# Substitutions in a minibinder against an Oceanospirillales PH domain-containing protein

Target sequence: MMSDETTRHPDIEIYIKSRSLEQILAWLEQLSESLQAVETAGSTHHLSCIIKGQTIPVMIHERALGKAWTSLWFRSDATPWERDLDCAEEASRALDTQVRCIVSGWEDGDDPDEWWRIENGNTEKISWRTE

Starting binder sequence: NELAKALYEYFFLEGKRLREEMRKKGVMMDPLYLFILKNAAVKFYKNTGDAEKAVEIFERALEVMREKGPEAAMEELRRALQ

The predicted pose of the binder on its target:
Amino acid sequence: MMSDETTRHPDIEIYIKSRSLEQILAWLEQLSESLQAVETAGSTHHLSCIIKGQTIPVMIHERALGKAWTSLWFRSDATPWERDLDCAEEASRALDTQVRCIVSGWEDGDDPDEWWRIENGNTEKISWRTE
Amino acid sequence: NELAKALYEYFFLEGKRLREEMRKKGVMMDPLYLFILKNAAVKFYKNTGDAEKAVEIFERALEVMREKGPEAAMEELRRALQ
Repeated sequence: MMSDETTRHPDIEIYIKSRSLEQILAWLEQLSESLQAVETAGSTHHLSCIIKGQTIPVMIHERALGKAWTSLWFRSDATPWERDLDCAEEASRALDTQVRCIVSGWEDGDDPDEWWRIENGNTEKISWRTE
Repeated sequence: NELAKALYEYFFLEGKRLREEMRKKGVMMDPLYLFILKNAAVKFYKNTGDAEKAVEIFERALEVMREKGPEAAMEELRRALQ
């Protein structure tokens, strides 16, 4: 039996609608003991943050999926969130905007294009195809 | 289109498998690029009708991603789709 039945996500990635890099960075600063920019290449930003004593590499892609969406990727299992959805719900509240994340796992025979959409305190499954 | 749906599912599963394989080796792959690759390959099939070529494009870019990273994979994808 695979150990991932118990569900802590190995990384966290969320997609944030219509918020600037500055707004997202301000939220990350509030979450973090320390936030340091490591490298920027165009719309791609590598950062490092410390949350509860854990160093977490972070990547932000502005306009990752068309002009409206910025991806925020925490590249570690050391985040304060068990699941992408937990982070997405917190981000949606803090940034007051729609946030999406992929429905993880195959536990329930999920459609591979299923996503969580979080907005105004509501969470629902959607299909999100960019084609 | 039943074939487009089957391709989409195949591409998703292959991307997920690679991401899990690399994570076990201590390499964290960005899900964003797998999402982009999958959708681009399905769009190619829908535009051309050429499922074999769509699979070749996807698999080539995925292997480049494994070996050289996501920026190189996106360059390979762009080359293949021009």

The target was a PH domain-containing protein from Oceanospirillales, or possibly one domain of it. Its binding site combined strand residues, including Glu13, Tyr15, Met59, His61, Trp73, Ile102 and Trp115, with loops bearing Pro10 and Asp11, Ala64 and Leu65, an acidic stretch from Ser104 to Asp113 that included Trp106, and the tail from Arg129 to Glu131. The 82-residue minibinder met this surface with helix 1, helix 2 and the loop between them.

All structures and binding outcomes described here were predicted computationally, and none was measured. Each variant carried one substitution and was compared with the baseline, the best design up to that point.

## 1. Asp30 to Ala

Asp30 to Ala was predicted to destabilize the complex strongly. In the starting design, this binder loop residue hydrogen-bonded to target His61 and rested against Trp73, close to the like charge of Glu13. The variant could not be placed reliably on the target, perhaps because the starting pose depended on that hydrogen bond.

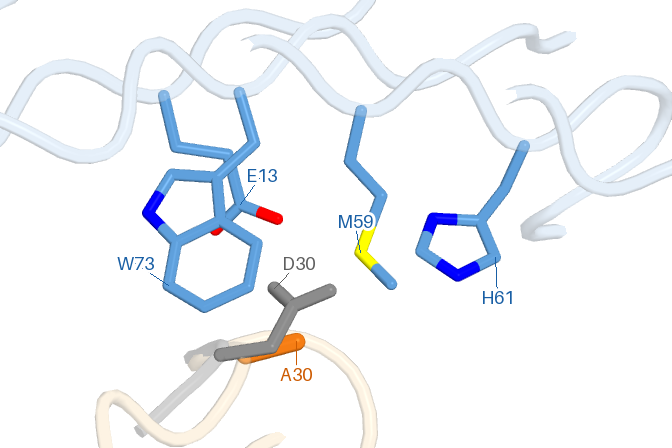
Asp30 to Ala, with the old side chain in gray, the new one in orange, and target Glu13, Met59, His61 and Trp73 in blue. These views use one predicted model apiece and draw its polar contacts as dashes; a bond that most other predictions lack is treated as absent in the text.

## 2. Asp30 to Tyr

For Asp30 to Tyr, the predicted effect was large and negative. No dependable binding mode emerged. Tyrosine removed the charge beside target Glu13, but its ring may have been too bulky for the space by His61 and Trp73.

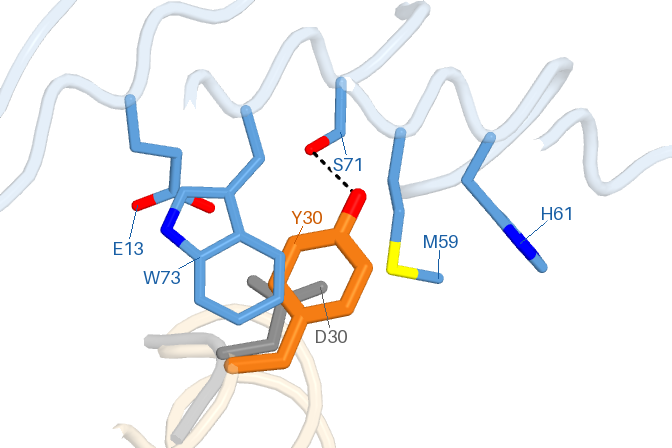
Asp30 to Tyr beside target Glu13, Met59, His61, Ser71 and Trp73.

## 3. Tyr8 to Arg

Tyr8 to Arg was predicted to stabilize the complex, and this variant became the baseline. On helix 1, the tyrosine had lain against target Pro112, Asp113 and Arg129. Arginine gave up the proline contact but formed a salt bridge with Asp113 while staying against Arg129. The new charge pair probably outweighed repulsion between the two arginines.

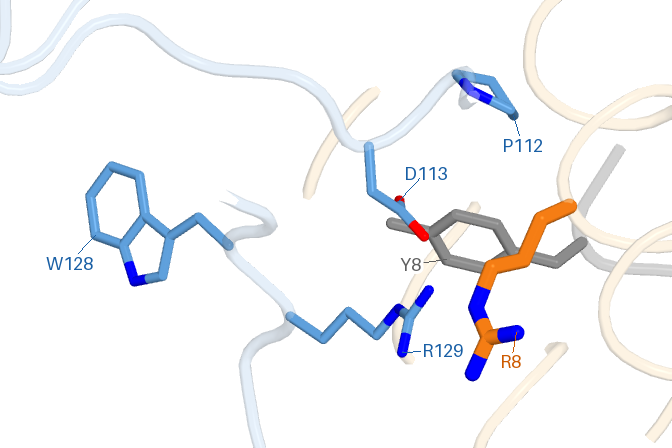
Tyr8 to Arg near target Pro112, Asp113, Trp128 and Arg129.

## 4. Asn39 to Val

Asn39 to Val, in helix 2, had a strongly negative predicted effect. Asparagine had hydrogen-bonded to the backbone of target Thr130, whereas valine could only rest against that residue. Binder Arg8 also lost its packing against target Arg129, and binder Phe35 its contact with target Trp128. A polar group here appeared to help hold the target's tail.

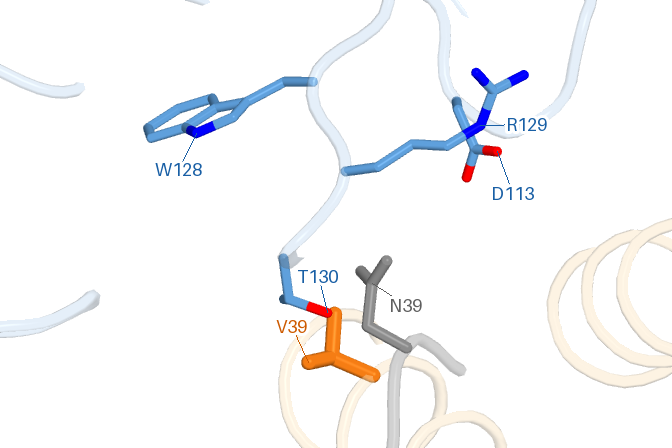
Asn39 to Val with target Asp113, Trp128, Arg129 and Thr130.

## 5. Asp30 to Ala

Asp30 to Ala, now made alongside Arg8, had a positive predicted effect and was carried forward. In this baseline, the aspartate lay near target Glu13 without a hydrogen bond to His61. Alanine preserved the contact with target Trp73 and removed the like-charge pairing. Binder Phe12 gained contacts with target Ile102, Asp110 and Asp111, although helix 2 lost packing against target Leu65 and Trp128 and a hydrogen bond to the Pro112 backbone.

The same substitution had been strongly unfavorable in the starting design. Arg8 may have anchored the binder well enough that Asp30 was no longer needed and its charge was mainly a cost.

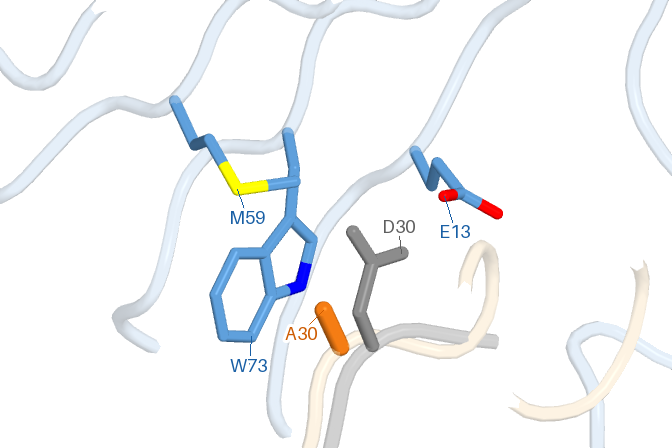
Asp30 to Ala beside target Glu13, Met59 and Trp73.

## 6. Lys16 to Glu

Lys16 to Glu was predicted to destabilize the complex severely. From helix 1, lysine had contacted target Trp106, hydrogen-bonded to the Gly109 backbone and formed a salt bridge with Asp110. The variant had no well-defined position on the target, consistent with repulsion between glutamate and the acidic loop.

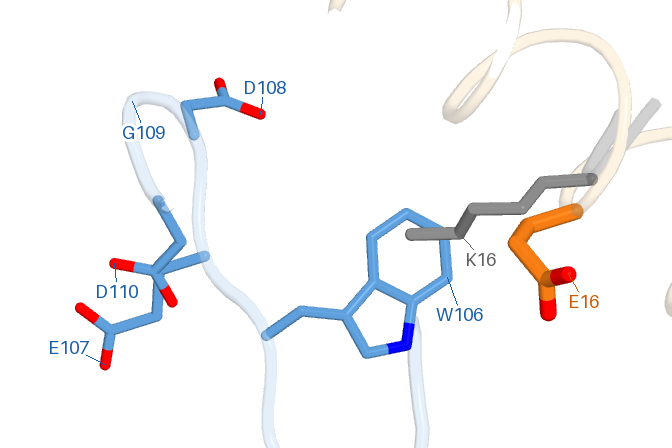
Lys16 to Glu facing the target loop from Trp106 to Asp110.

## 7. Phe12 to Met

The predicted effect of Phe12 to Met was strongly negative. The helix 1 ring had touched target Ile102, Trp106, Asp110, Asp111 and Pro112, of which methionine retained only Trp106 and Pro112. Binder Arg8 also lost its salt bridge to target Asp113, and binder Leu13 its contact with target Asp110. A broad, rigid ring probably seated this part of the helix better than a flexible chain.

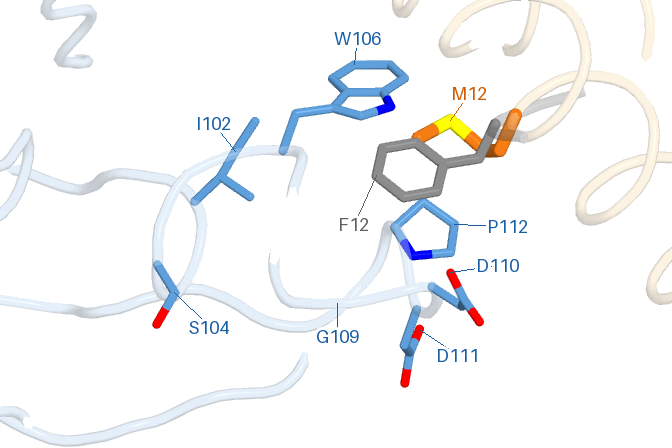
Phe12 to Met among target Ile102, Trp106, Asp110, Asp111 and Pro112.

## 8. Leu32 to Gln

With Leu32 to Gln, the complex was predicted to be much less stable. Near the start of helix 2, leucine had nestled against target Tyr15, His61 and Ala64. Glutamine kept the backbone hydrogen bond to target Glu13 and the Tyr15 contact, but exchanged His61 and Ala64 for Met59. Helix 1 also lost packing against target Asp110 and Asp111. The amide seemed poorly suited to this largely nonpolar patch.

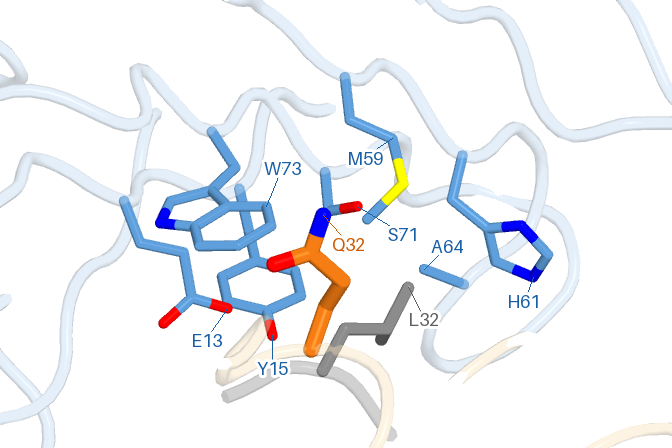
Leu32 to Gln near target Glu13, Tyr15, Met59, His61 and Ala64.

## 9. Lys43 to Arg

Lys43 to Arg had an essentially neutral predicted effect, and the baseline kept lysine. Both side chains only grazed target Glu131 from helix 2, so exchanging one positive group for another presumably altered little.

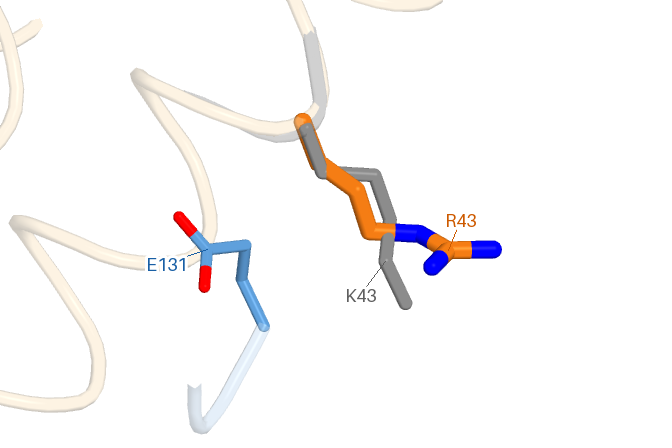
Lys43 to Arg near target Glu131.

## 10. Pro31 to Gly

Pro31 to Gly was predicted to destabilize the complex greatly. Proline had sat against target Glu13, Trp73 and Trp106, and without it the binder's placement became uncertain. Glycine offered no side chain for that surface and may also have loosened the beginning of helix 2.

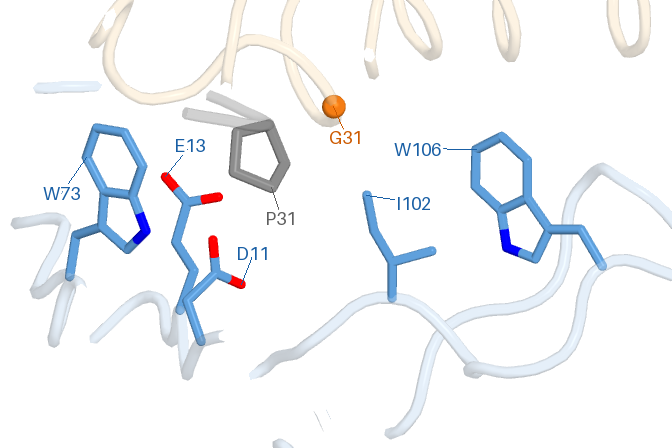
Pro31 to Gly with target Asp11, Glu13, Trp73, Ile102 and Trp106.

## 11. Lys16 to Ala

For Lys16 to Ala, the predicted effect was negative. Alanine still touched target Trp106 but lost the Gly109 hydrogen bond and the Asp110 salt bridge, while binder Phe12 and Leu13 lost packing on the same loop. The penalty was smaller than with glutamate, suggesting that removing an attraction cost less than replacing it with repulsion.

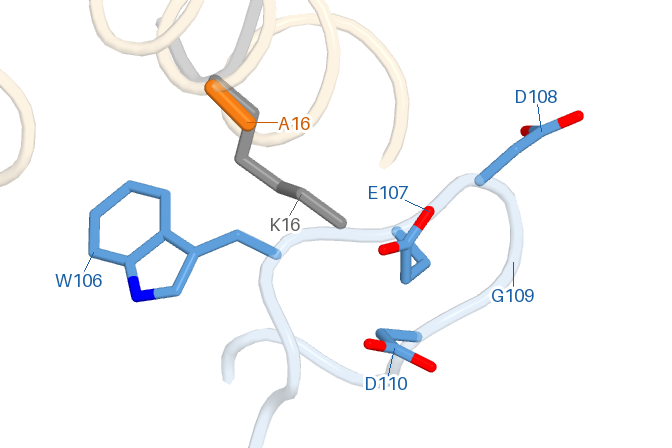
Lys16 to Ala facing the target loop from Trp106 to Asp110.

## 12. Arg19 to Met

Arg19 to Met had a large negative predicted effect. This helix 1 arginine had formed salt bridges with target Asp11 and Glu107 while lying against Trp106. The variant yielded no trustworthy bound structure, which suggested that a long but uncharged side chain was insufficient here.

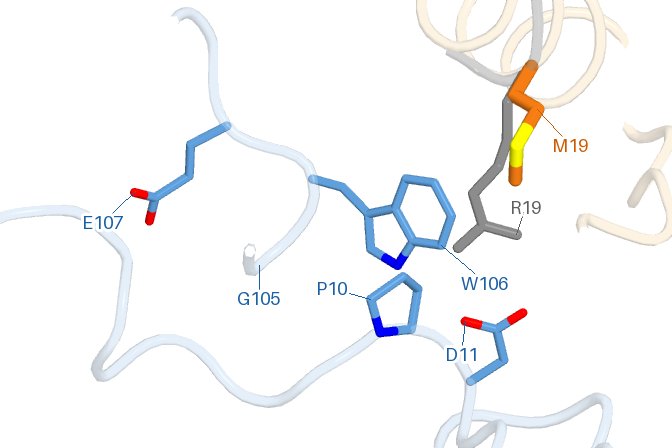
Arg19 to Met near target Pro10, Asp11, Trp106 and Glu107.

## 13. Tyr33 to Leu

Changing Tyr33 to Leu was predicted to destabilize the complex strongly. The helix 2 tyrosine had leaned on target Met59, and the leucine variant could not be positioned with confidence. The ring's reach or flat face may have mattered, although this contact alone did not explain so large an effect.

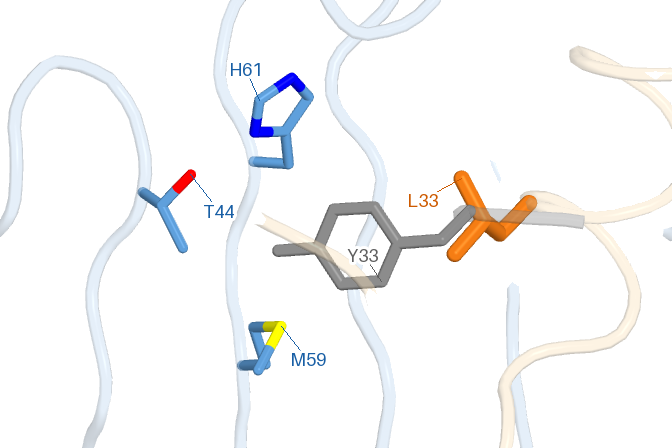
Tyr33 to Leu beside target Thr44, Met59 and His61.

## 14. Met29 to Ile

Met29 to Ile was predicted to stabilize the complex and joined Arg8 and Ala30 in the baseline. Either residue at this loop position made only marginal contact with target Asp11 and Trp73, so direct contacts did not explain the gain.

Elsewhere, binder Phe12 and Lys16 left target Trp106 and engaged Ser104, through packing and a hydrogen bond to its backbone, respectively. Binder Arg19 lost its salt bridge to target Glu107, and binder Glu9 approached the like charge of target Asp110. The β-branched isoleucine may have restrained the binder loop and altered how helix 1 sat.

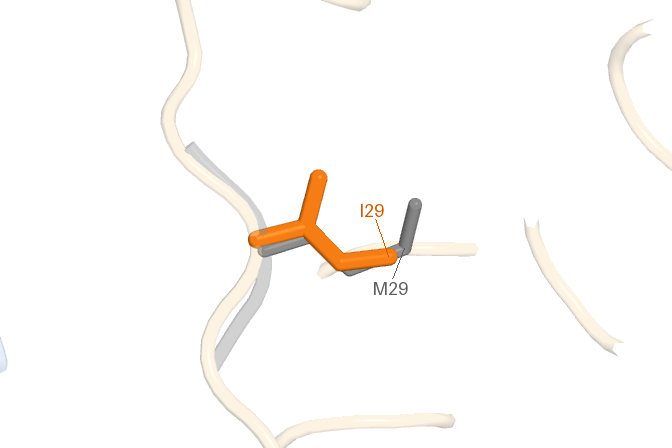
Met29 to Ile, with no target residue close enough to be drawn.

## 15. Ile29 to Thr

The predicted effect of Ile29 to Thr was strongly negative. Threonine still brushed target Trp73 but no longer reached Asp11. Binder Phe12 lost contact with target Ser104 and Asp110, and binder Lys16 returned to target Trp106. Because threonine is also β-branched, isoleucine's advantage probably required nonpolar bulk as well as shape.

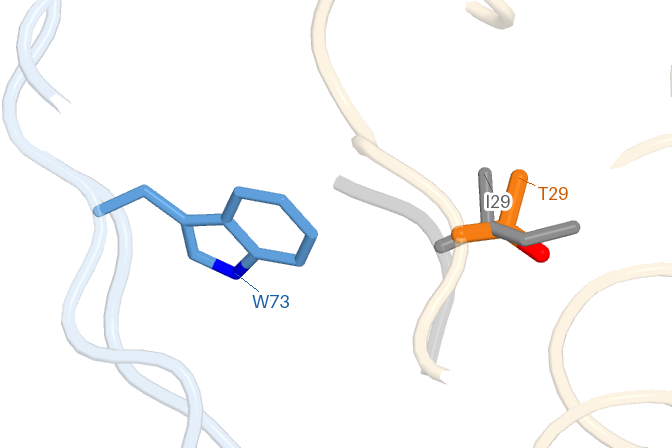
Ile29 to Thr near target Trp73.

## 16. Val42 to Met

Val42 to Met left the predicted stability about unchanged and was not retained. Both residues rested against target Glu131 from helix 2. Binder Lys46 no longer lay near the like charge of target Arg129, but this brought no evident benefit.

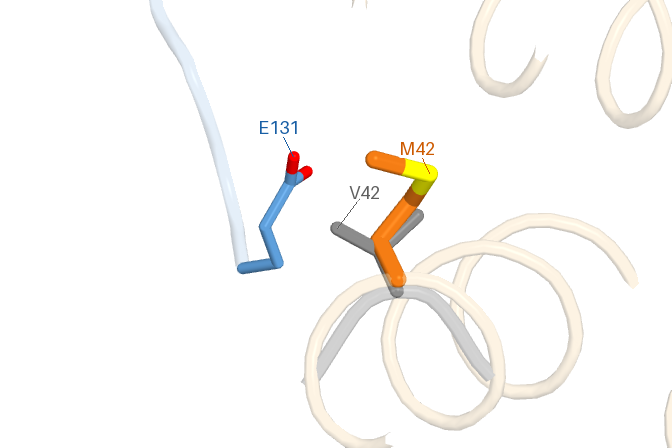
Val42 to Met beside target Glu131.

## 17. Arg19 to Met

Arg19 to Met, repeated in the baseline containing Ile29, was predicted to destabilize the complex greatly. Arginine had paired with target Asp11 and lain against Trp106, whereas methionine made no persistent contact. Binder Phe12 also lost target Ser104 and Asp110, and a new salt bridge from binder Lys46 to target Glu131 did not compensate. Arginine thus appeared important even without its bridge to target Glu107.

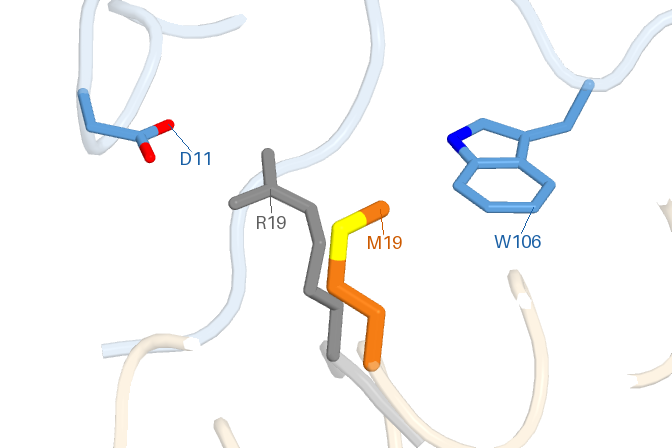
Arg19 to Met with target Asp11 and Trp106.

## 18. Asn39 to Asp

For Asn39 to Asp, the predicted effect was roughly neutral, and asparagine stayed. Aspartate lost the hydrogen bond to the backbone of target Thr130 but kept another to that residue, along with packing against Thr130 and the now like-charged Glu131. Binder Lys46 replaced Lys38 as the salt-bridge partner of target Glu131. The surviving hydrogen bond may explain why aspartate was tolerated where valine had not been.

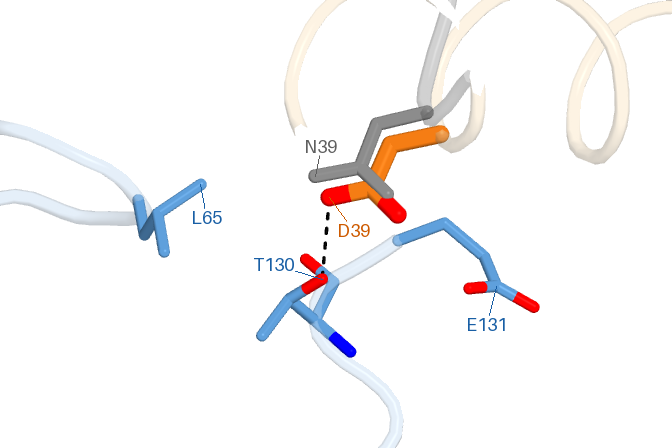
Asn39 to Asp near target Leu65, Thr130 and Glu131.

## 19. Met28 to Lys

Met28 to Lys had a strongly negative predicted effect. From the binder loop, methionine had fitted among target Pro10, Asp11, Trp73, Arg75 and Trp106. No reliable arrangement was found for the variant, possibly because lysine would bury a positive charge beside the target's tryptophans and Arg75.

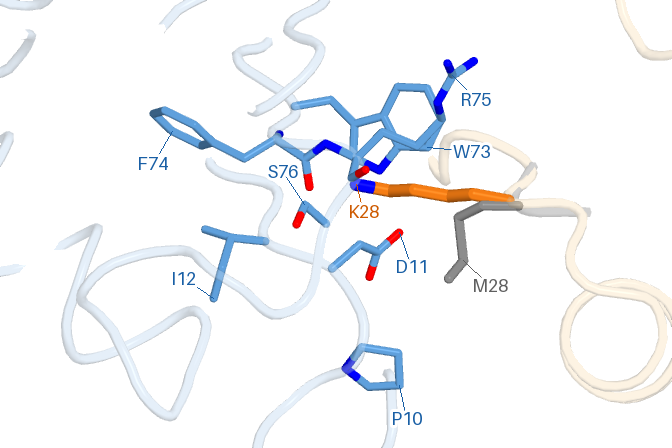
Met28 to Lys, laid onto the earlier design's pose, among target Pro10, Asp11, Trp73 and Arg75.

## The final design and what the target favored

The best design was variant 14, which combined Tyr8 to Arg, Met29 to Ile and Asp30 to Ala. It was predicted to form a much more stable complex than the starting design, and its interface was modelled with confidence.

Final binder sequence: NELAKALREYFFLEGKRLREEMRKKGVMIAPLYLFILKNAAVKFYKNTGDAEKAVEIFERALEVMREKGPEAAMEELRRALQ

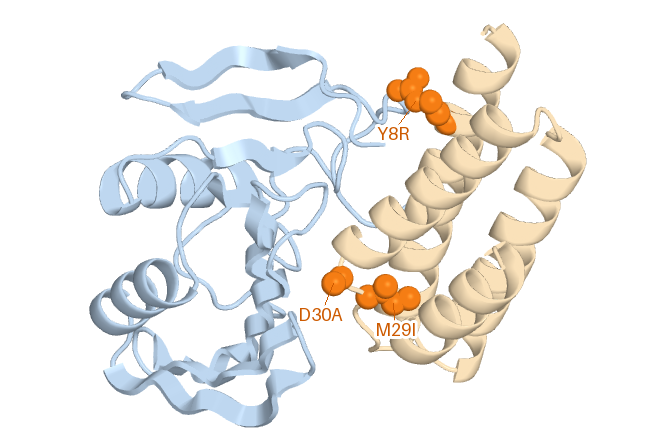
The whole final complex, with the target in pale blue, the binder in pale orange and the side chains that differ from the start as orange spheres.

Along binder helix 1, the predictions favored positive side chains facing the target's acidic loops: Arg8 for target Asp113, Arg19 for target Asp11, and Lys16 for the backbone of target Ser104, Glu107 and Gly109. Between them, they favored the aromatic ring of binder Phe12.

In the binder's loop and early helix 2, they favored nonpolar or aromatic packing from Met28, Pro31, Leu32 and Tyr33, supported by isoleucine at position 29 and, once Arg8 was present, a small, uncharged residue at 30. Binder Phe35 also covered target Tyr15, Leu65, Ile102 and Trp115, but was never varied. Binder position 39 appeared to need a hydrogen-bonding side chain for target Thr130, whereas positions 42 and 43 tolerated the conservative changes tried.

The predictions argued against removing the binder's positive charge at 16 or 19, replacing the rings at 12 or 33, putting polar or charged groups at 28, 29 or 32, and introducing tyrosine at 30, glycine at 31 or valine at 39.